Side-chain swaps in a nanobody against a bacterial ASCH domain-containing protein

The target is a bacterial ASCH domain-containing protein: MKALSIKQPWATLIANGIKTLEVRSWKVNYRGPLVIVSSKQPNRIALEEHGLENAPNGVTIALVDLFNVREGRRQDKKAALVDPTGKYVWEMRMIQKLPAVPVKGRLGFYDLPVGVARKCGLTSGA

The starting binder is this nanobody, numbered sequentially along its chain: QVQLVESGGGLVQAEGSLRLSCLVSGDGLRLLFVGWYRQAPGKQREFVARILGESYTEYADSVRGRFTISKDNSKKTLYLQMGSLQPEDTAVYYCRLQLVGDYWGQGTQVTVSS

Computed backbone of the complex, before any changes:
Amino acid sequence: MKALSIKQPWATLIANGIKTLEVRSWKVNYRGPLVIVSSKQPNRIALEEHGLENAPNGVTIALVDLFNVREGRRQDKKAALVDPTGKYVWEMRMIQKLPAVPVKGRLGFYDLPVGVARKCGLTSGA
Amino acid sequence: QVQLVESGGGLVQAEGSLRLSCLVSGDGLRLLFVGWYRQAPGKQREFVARILGESYTEYADSVRGRFTISKDNSKKTLYLQMGSLQPEDTAVYYCRLQLVGDYWGQGTQVTVSS
Repeated sequence: MKALSIKQPWATLIANGIKTLEVRSWKVNYRGPLVIVSSKQPNRIALEEHGLENAPNGVTIALVDLFNVREGRRQDKKAALVDPTGKYVWEMRMIQKLPAVPVKGRLGFYDLPVGVARKCGLTSGA
Repeated sequence: QVQLVESGGGLVQAEGSLRLSCLVSGDGLRLLFVGWYRQAPGKQREFVARILGESYTEYADSVRGRFTISKDNSKKTLYLQMGSLQPEDTAVYYCRLQLVGDYWGQGTQVTVSS
């Protein structure tokens, strides 16, 4: 199970369907299920601007489908909520919100611990 | 140990129907990113249909309206109902589970005669 750490409020805005493009200076070949994890450190200015001061940090937020990664364009600003020109946009489809499960600090793109996936209800059984 | 076992393949005449099943065995598996793929002789494996999450479905254009994907979570079984089959649907059909890991079945042969 792959995960991506994203600073708040952007992680919550993805879960709410407001943000459908994540912006990174790097790309991956991976496509498929992706767990969005909120970073420990939020973007405080953006939290206030979006009225999301209570958005949780360091926890699982949403399960998405990562279906494309491409070069960002100026017209992507509305879906990305930032100008992604000169960077990559990760195109995501919101699948379901996840319960908030703490994730030990990891940056970027990584394998989600199996115990976290279980606590999120992404595995069957006990 | 995770196993995906397809069944229901066989020989069928054009315009016929088949129902494929994929039984998923193993602990800790949910049917949240599940699908069917196929590989015809001399071609690359191609997407057929998938279910994302609880009920979101996608179909390849070549099968839309003819094939129906479904699942039974209690039986841990993925299905593909194939109708109006044509010779170009002849392929080995694979089920896939992609959530906590990326798992493929061994495939089931579907042969559609004219």

Every structure and outcome here is computed from a model of the interface, not measured.

With L99R in CDR3, would the binder be expected to hold the target more firmly? Prediction: no, far less firmly. Binder L99 rests against the target's M1 and P33, and with arginine there the binder cannot be placed reliably. A long, charged side chain probably suits this nonpolar spot poorly. The starting design remains the parent, the best design so far and the one each variant is built on.

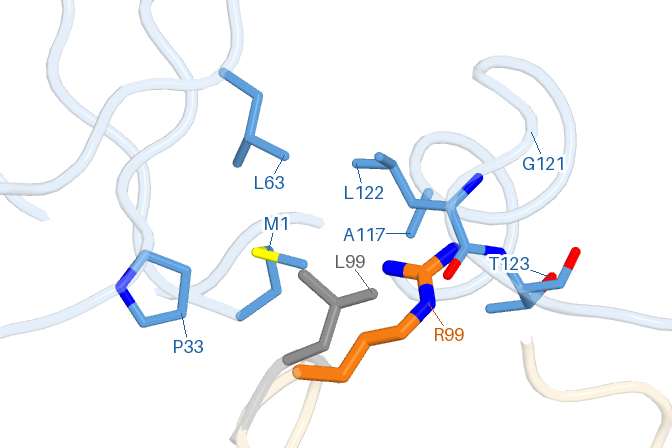
L99R laid onto the parent's pose near target M1, P33 and L63, with the old side chain gray, the new one orange and target residues blue. Dashes in these pictures mark polar contacts in a single prediction; the text counts only contacts that most of the models share.

Is the F33H variant modelled to bind more tightly than the parent? Prediction: no, much less tightly. In CDR1, F33 lies against the target's P33, L63, D65 and I95, whereas the histidine variant has no dependable pose. Histidine keeps a ring but is smaller and more polar, which suggests that this largely hydrophobic patch needs more than ring shape alone. F33 stays.

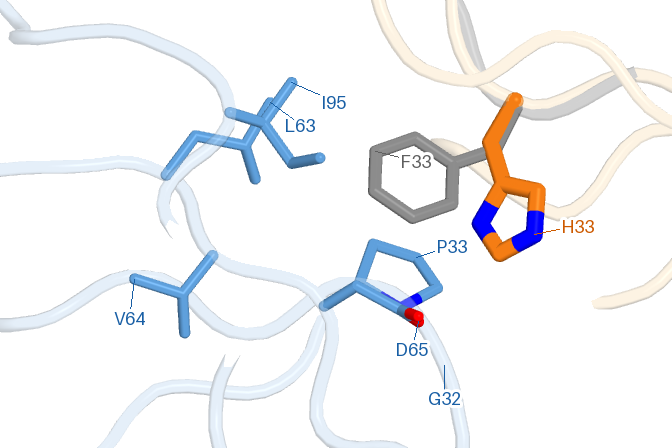
F33H laid onto the parent's pose among target P33, L63, D65 and I95.

Would G28V/L29D/V100S help or hurt the computed interaction? Prediction: it hurts. The backbones of binder G28 and L29 hydrogen bond to target S124, while binder V100 bonds to the backbone of target M1 and leans on T123. All three replacements only graze the target, and binder R30 loses its bond to target G121. These losses plausibly explain the drop, though no single swap can be blamed. The parent stands.

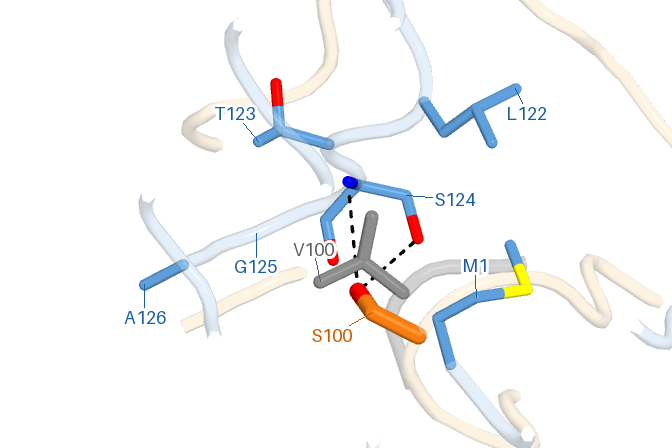
V100S beside target M1, T123 and S124.

Does L29N/L99V weaken or strengthen the modelled association? Prediction: it weakens it. In the parent, L29 offers a backbone hydrogen bond to target S124, and L99 meets target M1 and P33. Asparagine adds polarity and valine shortens the reach, but the variant's placement is too uncertain to show what becomes of either contact. Neither swap is kept.

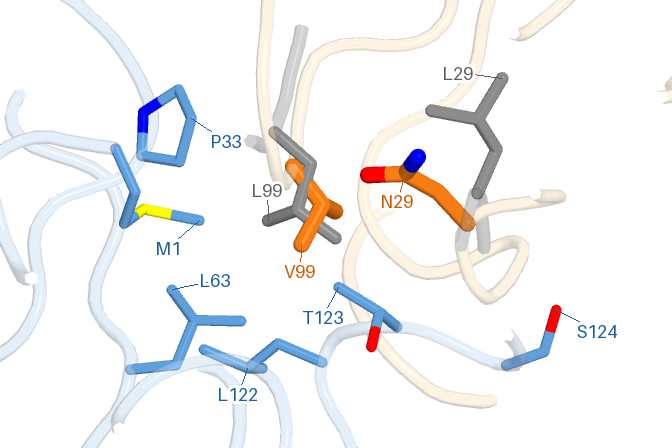
L29N/L99V with target M1, P33 and S124.

Given L99G, would the modelled binder grip the target more firmly? Prediction: yes, more firmly. The leucine's packing against target M1 and P33 gives way to a backbone hydrogen bond between G99 and M1. Binder L32 also settles against target L122, while binder V100 loses its packing with target T123. Removing the side chain may let the main chain of CDR3 approach more closely. This variant becomes the parent.

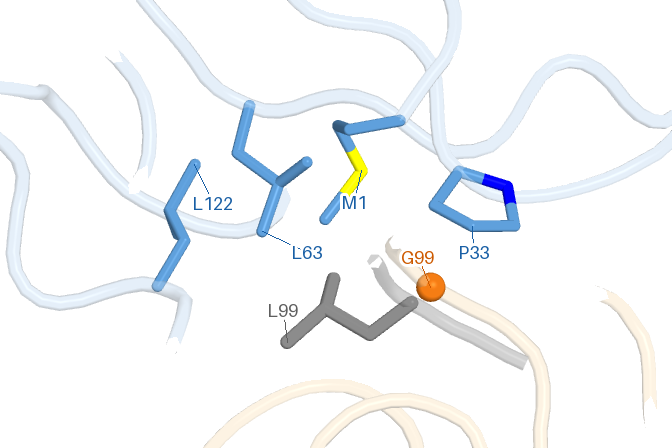
L99G near target M1, P33, L63 and L122.

Should we expect L32R to bind more tightly than this new parent? Prediction: no, far less tightly. Binder L32 makes a leucine-to-leucine contact with target L122, and the arginine variant yields no trustworthy complex. The likely cost is placing a charge against a hydrophobic partner that cannot compensate for lost water. L32 is retained.

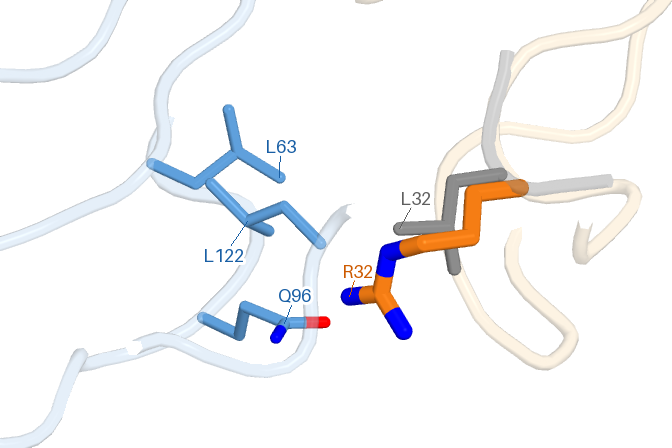
L32R overlaid on the parent's pose beside target L63, Q96 and L122.

Would G28L/L52M help or hurt the predicted interaction? Prediction: it hurts badly. Binder G28 only brushes target T123 and S124, while L52 in CDR2 sits against target D65 and I95. The variant has no reliable pose. Added bulk in CDR1 or a more flexible side chain at 52 could be responsible, and both swaps are dropped.

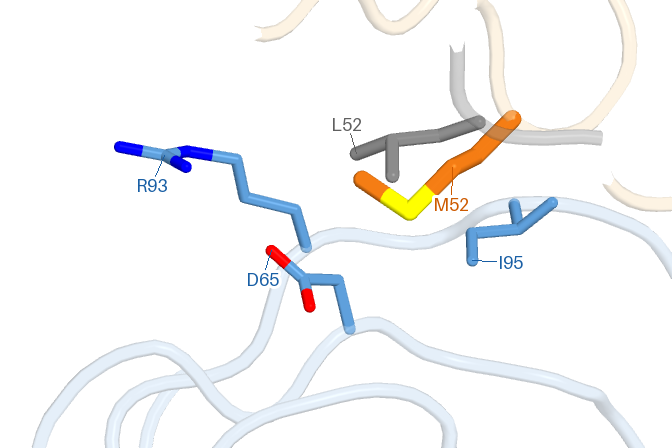
L52M with target D65, R93 and I95.

Does L29N/R30Y/R50Y weaken or strengthen the computed association? Prediction: it weakens it greatly. Binder L29 has no steady contact in this parent, but R30 hydrogen bonds to the backbone of target G121 and lies along L122 to S124, and binder R50 forms a salt bridge with target D65. The variant's position is unresolved. Tyrosine cannot replace that charge pair, which may be part of the cost. The parent is unchanged.

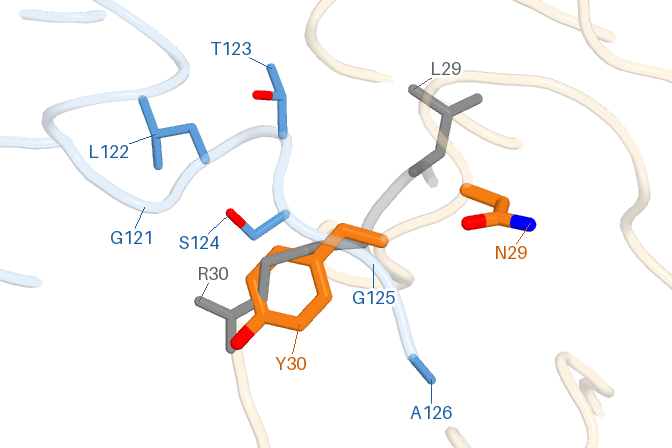
L29N/R30Y laid onto the parent's pose along target G121 to A126.

With G28K/L52W, would the predicted hold on the target be firmer? Prediction: no, much less firm. Binder G28 sits lightly by target T123 and S124, and binder L52 fits against target D65 and I95. Both become far larger, and no convincing pose emerges. Crowding is a reasonable guess, though it cannot be assigned to either position. The variant is set aside.

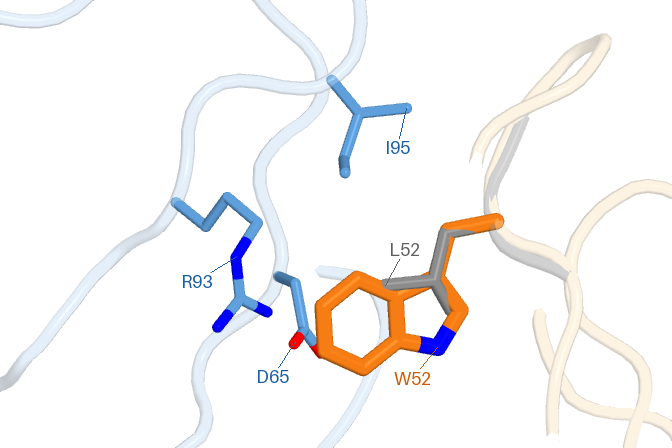
L52W overlaid on the parent's pose near target D65, R93 and I95.

Is G28R/R50L computed to bind more tightly than the parent? Prediction: no, far less tightly. Leucine cannot make the salt bridge from binder R50 to target D65, and arginine at binder position 28 puts bulk and charge where glycine only skimmed the target. With no dependable pose to inspect, the missing charge pair is a plausible cause but an unproven one. Both swaps are discarded.

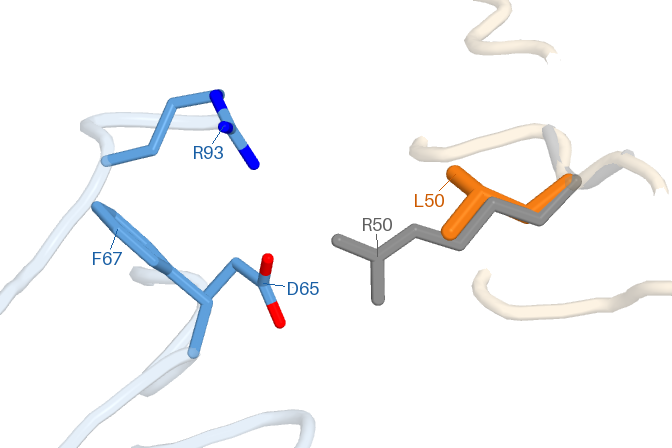
R50L laid onto the parent's pose beside target D65, F67 and R93.

Would Y56W/G99I/V100I help or hurt the modelled interaction? Prediction: it hurts. Binder W56 still lies against target R93 but lacks the tyrosine's hydrogen bond to it. Binder I99 trades the glycine's backbone bond to target M1 for side-chain packing, while I100 keeps its own backbone bond and adds packing with target M1 and T123. The extra nonpolar contact apparently does not repay the lost hydrogen bonds, and the parent stays.

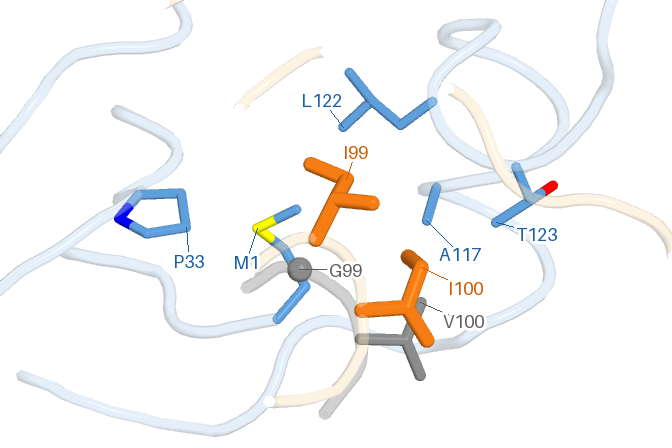
G99I/V100I near target M1, P33 and T123.

Does R30L/F33W/R50K weaken or strengthen the predicted association? Prediction: it weakens it sharply. At binder position 30, leucine's side chain cannot hydrogen bond to target G121. Tryptophan enlarges the ring that sits on target P33, L63 and I95, and lysine keeps the charge facing target D65 but changes its geometry. The complex is too uncertain to separate these effects, and nothing is carried forward.

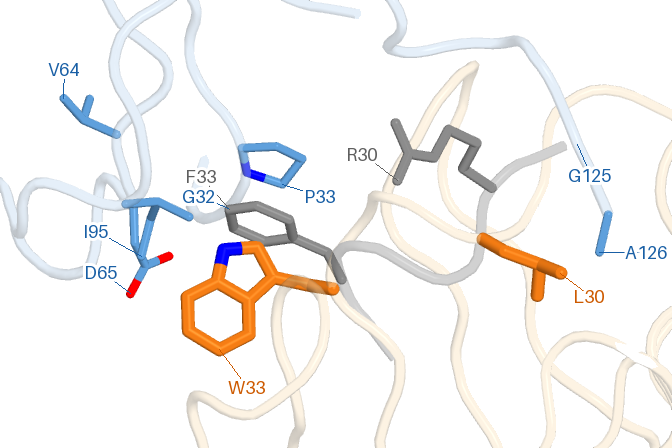
R30L/F33W overlaid on the parent's pose with target P33, D65, I95 and G125.

Given L29D/V100S, would the binder be expected to hold on more firmly? Prediction: yes, more firmly. Binder L29 has no steady contact, whereas D29 lightly meets target L122 to S124. Binder S100 only grazes target M1, losing the valine's backbone bond. Meanwhile binder R30 gains a backbone hydrogen bond with target L122 and stops leaning on S124, so CDR1 may be better seated. The same swaps lost ground alongside G28V when position 99 was leucine, suggesting that context matters. This variant becomes the parent.

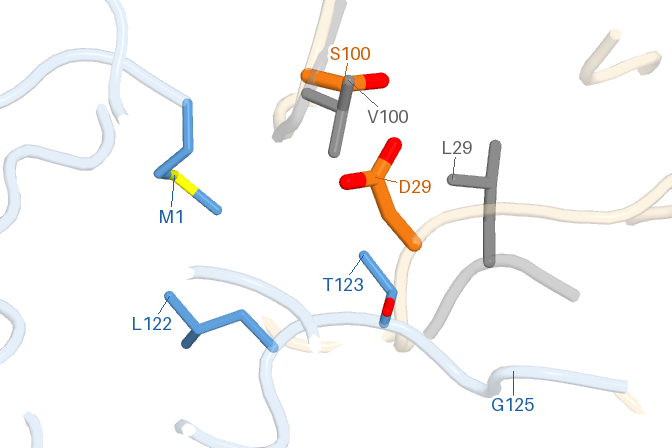
L29D/V100S with target M1, L122, T123 and G125.

Is G28V/S55R modelled to bind more tightly than this parent? Prediction: no, much less tightly. Binder G28 now hydrogen bonds through its backbone to target S124, and valine replaces that with packing. Binder position 55 has no steady contact before or after. Elsewhere, binder V2 reaches target G125, binder D27 forms a salt bridge with target R118, and binder D29 bonds to the backbone of target T123. However, binder R30 loses its backbone bond to target L122 and its packing with L122 and T123. The losses seem to outweigh the gains, and the parent stands.

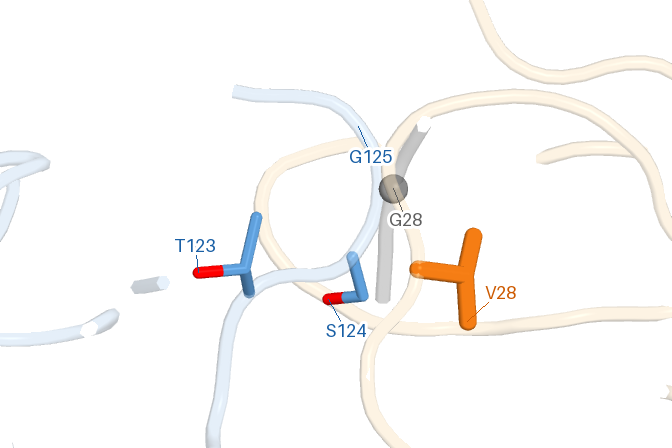
G28V beside target T123, S124 and G125.

Would R30Y/R50K/G53K help or hurt the computed interaction? Prediction: it hurts a great deal. Binder R30 bonds to the backbone of target L122 and lies against L122 and T123, whereas Y30 merely brushes T123. Binder K50 preserves the salt bridge with target D65, and K53, like the glycine before it, hardly reaches target Q96. The clearest loss is at position 30, although this variant does not isolate it. All three swaps are dropped.

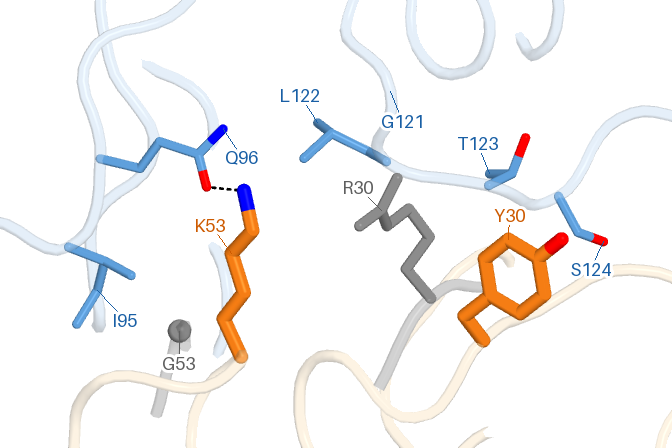
R30Y/G53K near target Q96, L122 and T123.

Does G28V/R30Q/V34M weaken or strengthen the modelled association? Prediction: it strengthens it. Binder V28 gives up the glycine's hydrogen bonding to target S124. Binder Q30 exchanges the arginine's contacts with target L122 and T123 for a hydrogen bond to the backbone of G121, and binder position 34 makes no steady contact either way. Binder D27 gains a salt bridge with target R118, packing against T123 and a backbone bond with G125. A rearranged CDR1 may explain the gain, but V28 and that salt bridge also appear in G28V/S55R, so neither guarantees it. All three swaps pass into the new parent.

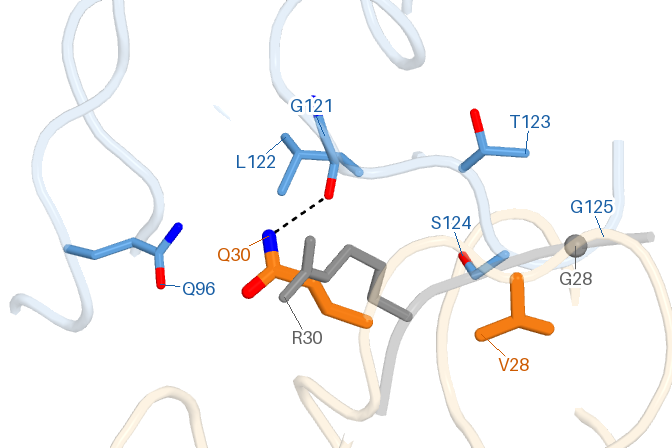
G28V/R30Q along target G121 to G125.

With F33P/G53I/G101D, would the computed grip be firmer? Prediction: no, far less firm. Binder F33 spans target G32, P33, L63, D65 and I95, but a proline in its place meets only the target's P33, and the binder adopts a different pose. Binder position 53 moves from the edge of target I95 and Q96 onto that same target proline, and D101 loses the glycine's faint contact with target S124. Losing the phenyl ring may unseat the binder, though the other swaps could contribute. The parent is kept.

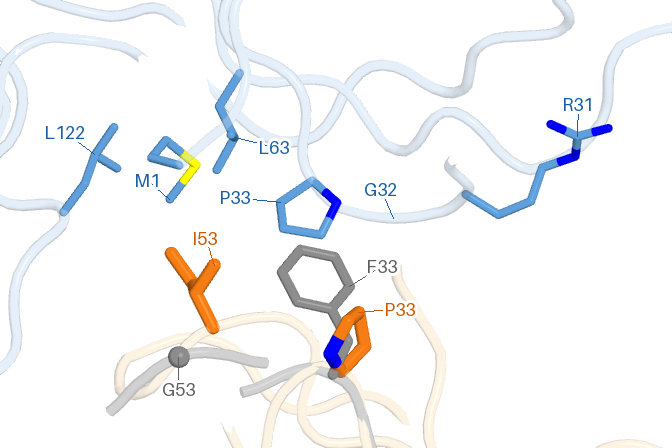
F33P/G53I near target R31, P33 and L63, with the parent laid onto the new pose.

Should we expect L32M/R50Y/Y56V to bind more tightly than the parent? Prediction: no, much less tightly. Binder L32 makes only glancing contacts by now, but R50 pairs with target D65, and Y56 both hydrogen bonds to and rests on target R93. The variant cannot be placed with any certainty. Disturbing both CDR2 contacts together is a likely cause, and the swaps are rejected.

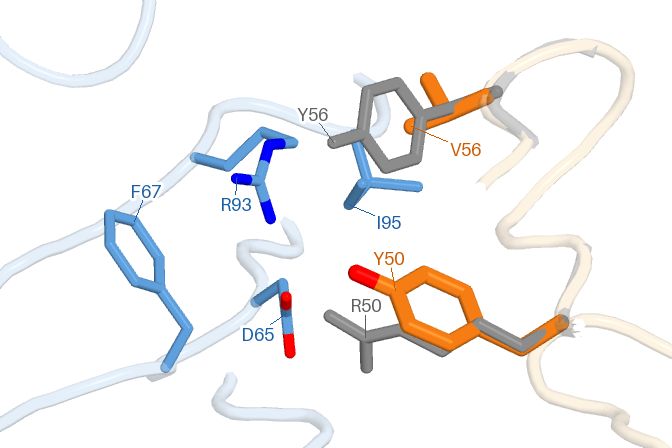
R50Y/Y56V laid onto the parent's pose with target D65, F67, R93 and I95.

Would F33L/G53N help or hurt the predicted interaction? Prediction: it hurts severely. Of the broad patch beneath binder F33, leucine retains only target I95. Binder N53 grazes target D65 instead of I95 and Q96, and the pose changes. Although the asparagine may share the blame, the result fits the idea that position 33 needs phenylalanine's shape as well as its hydrophobicity. The parent stays.

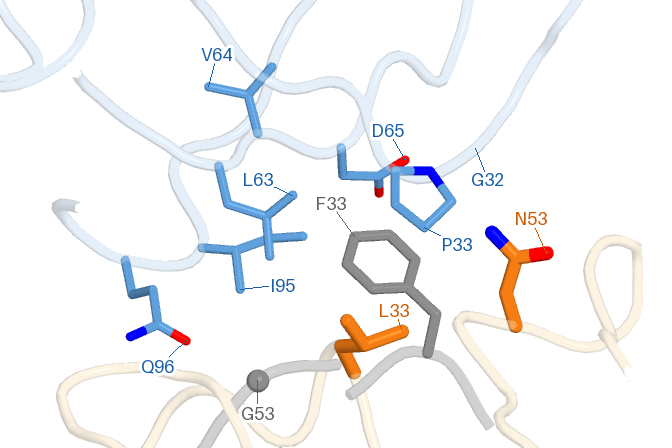
F33L/G53N among target P33, L63, D65, I95 and Q96.

The best design overall carries G28V/L29D/R30Q/V34M/L99G/V100S. Its interface is modelled with confidence, and it is predicted to bind far better than the starting nanobody.

Its sequence is: QVQLVESGGGLVQAEGSLRLSCLVSGDVDQLLFMGWYRQAPGKQREFVARILGESYTEYADSVRGRFTISKDNSKKTLYLQMGSLQPEDTAVYYCRLQGSGDYWGQGTQVTVSS

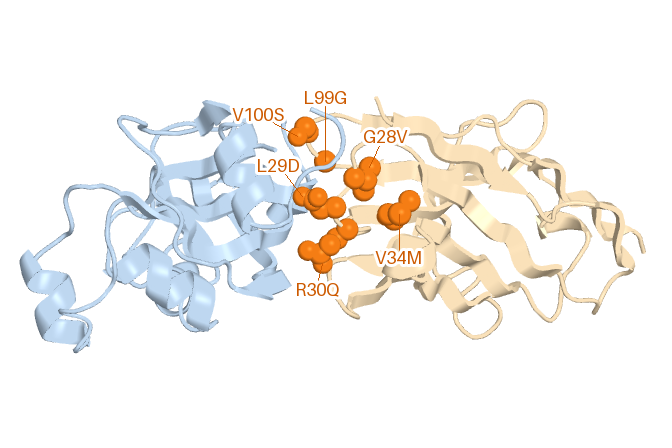
The whole final complex, with the target pale blue, the binder pale orange and the side chains that differ from the start as orange spheres.

What, then, does this target want from a binder? The predictions favor phenylalanine at binder position 33, covering the patch around target P33, L63 and I95, with L52 alongside on target D65 and I95. Next to this they favor a polar set in CDR2: R50 pairing with target D65, despite the like charge of target R93 nearby, and Y56 and E58 engaging R93. Every variant that alters position 33, 50, 52 or 56 fares worse, although only 33 is tested alone.

Along the target's two ends, the predictions favor small or polar binder residues that hydrogen bond to exposed backbone. In the final CDR1, D29 bonds to target L122 and T123, Q30 to target G121, and D27 to target G125 while also pairing with R118. In CDR3, Q98 bonds to target R31 and S100 to target M1, S124 and G125, with glycine the preferred residue between them. Of the retained swaps, only L99G shows its benefit in isolation.

The predictions argue against arginine at binder positions 32 and 99, where it faces nonpolar target residues, against replacing F33, and against trading hydrogen bonds for extra bulk. They also favor judging swaps at positions 28, 29 and 100 in combination, since the same residue can belong to a gain in one setting and a loss in another.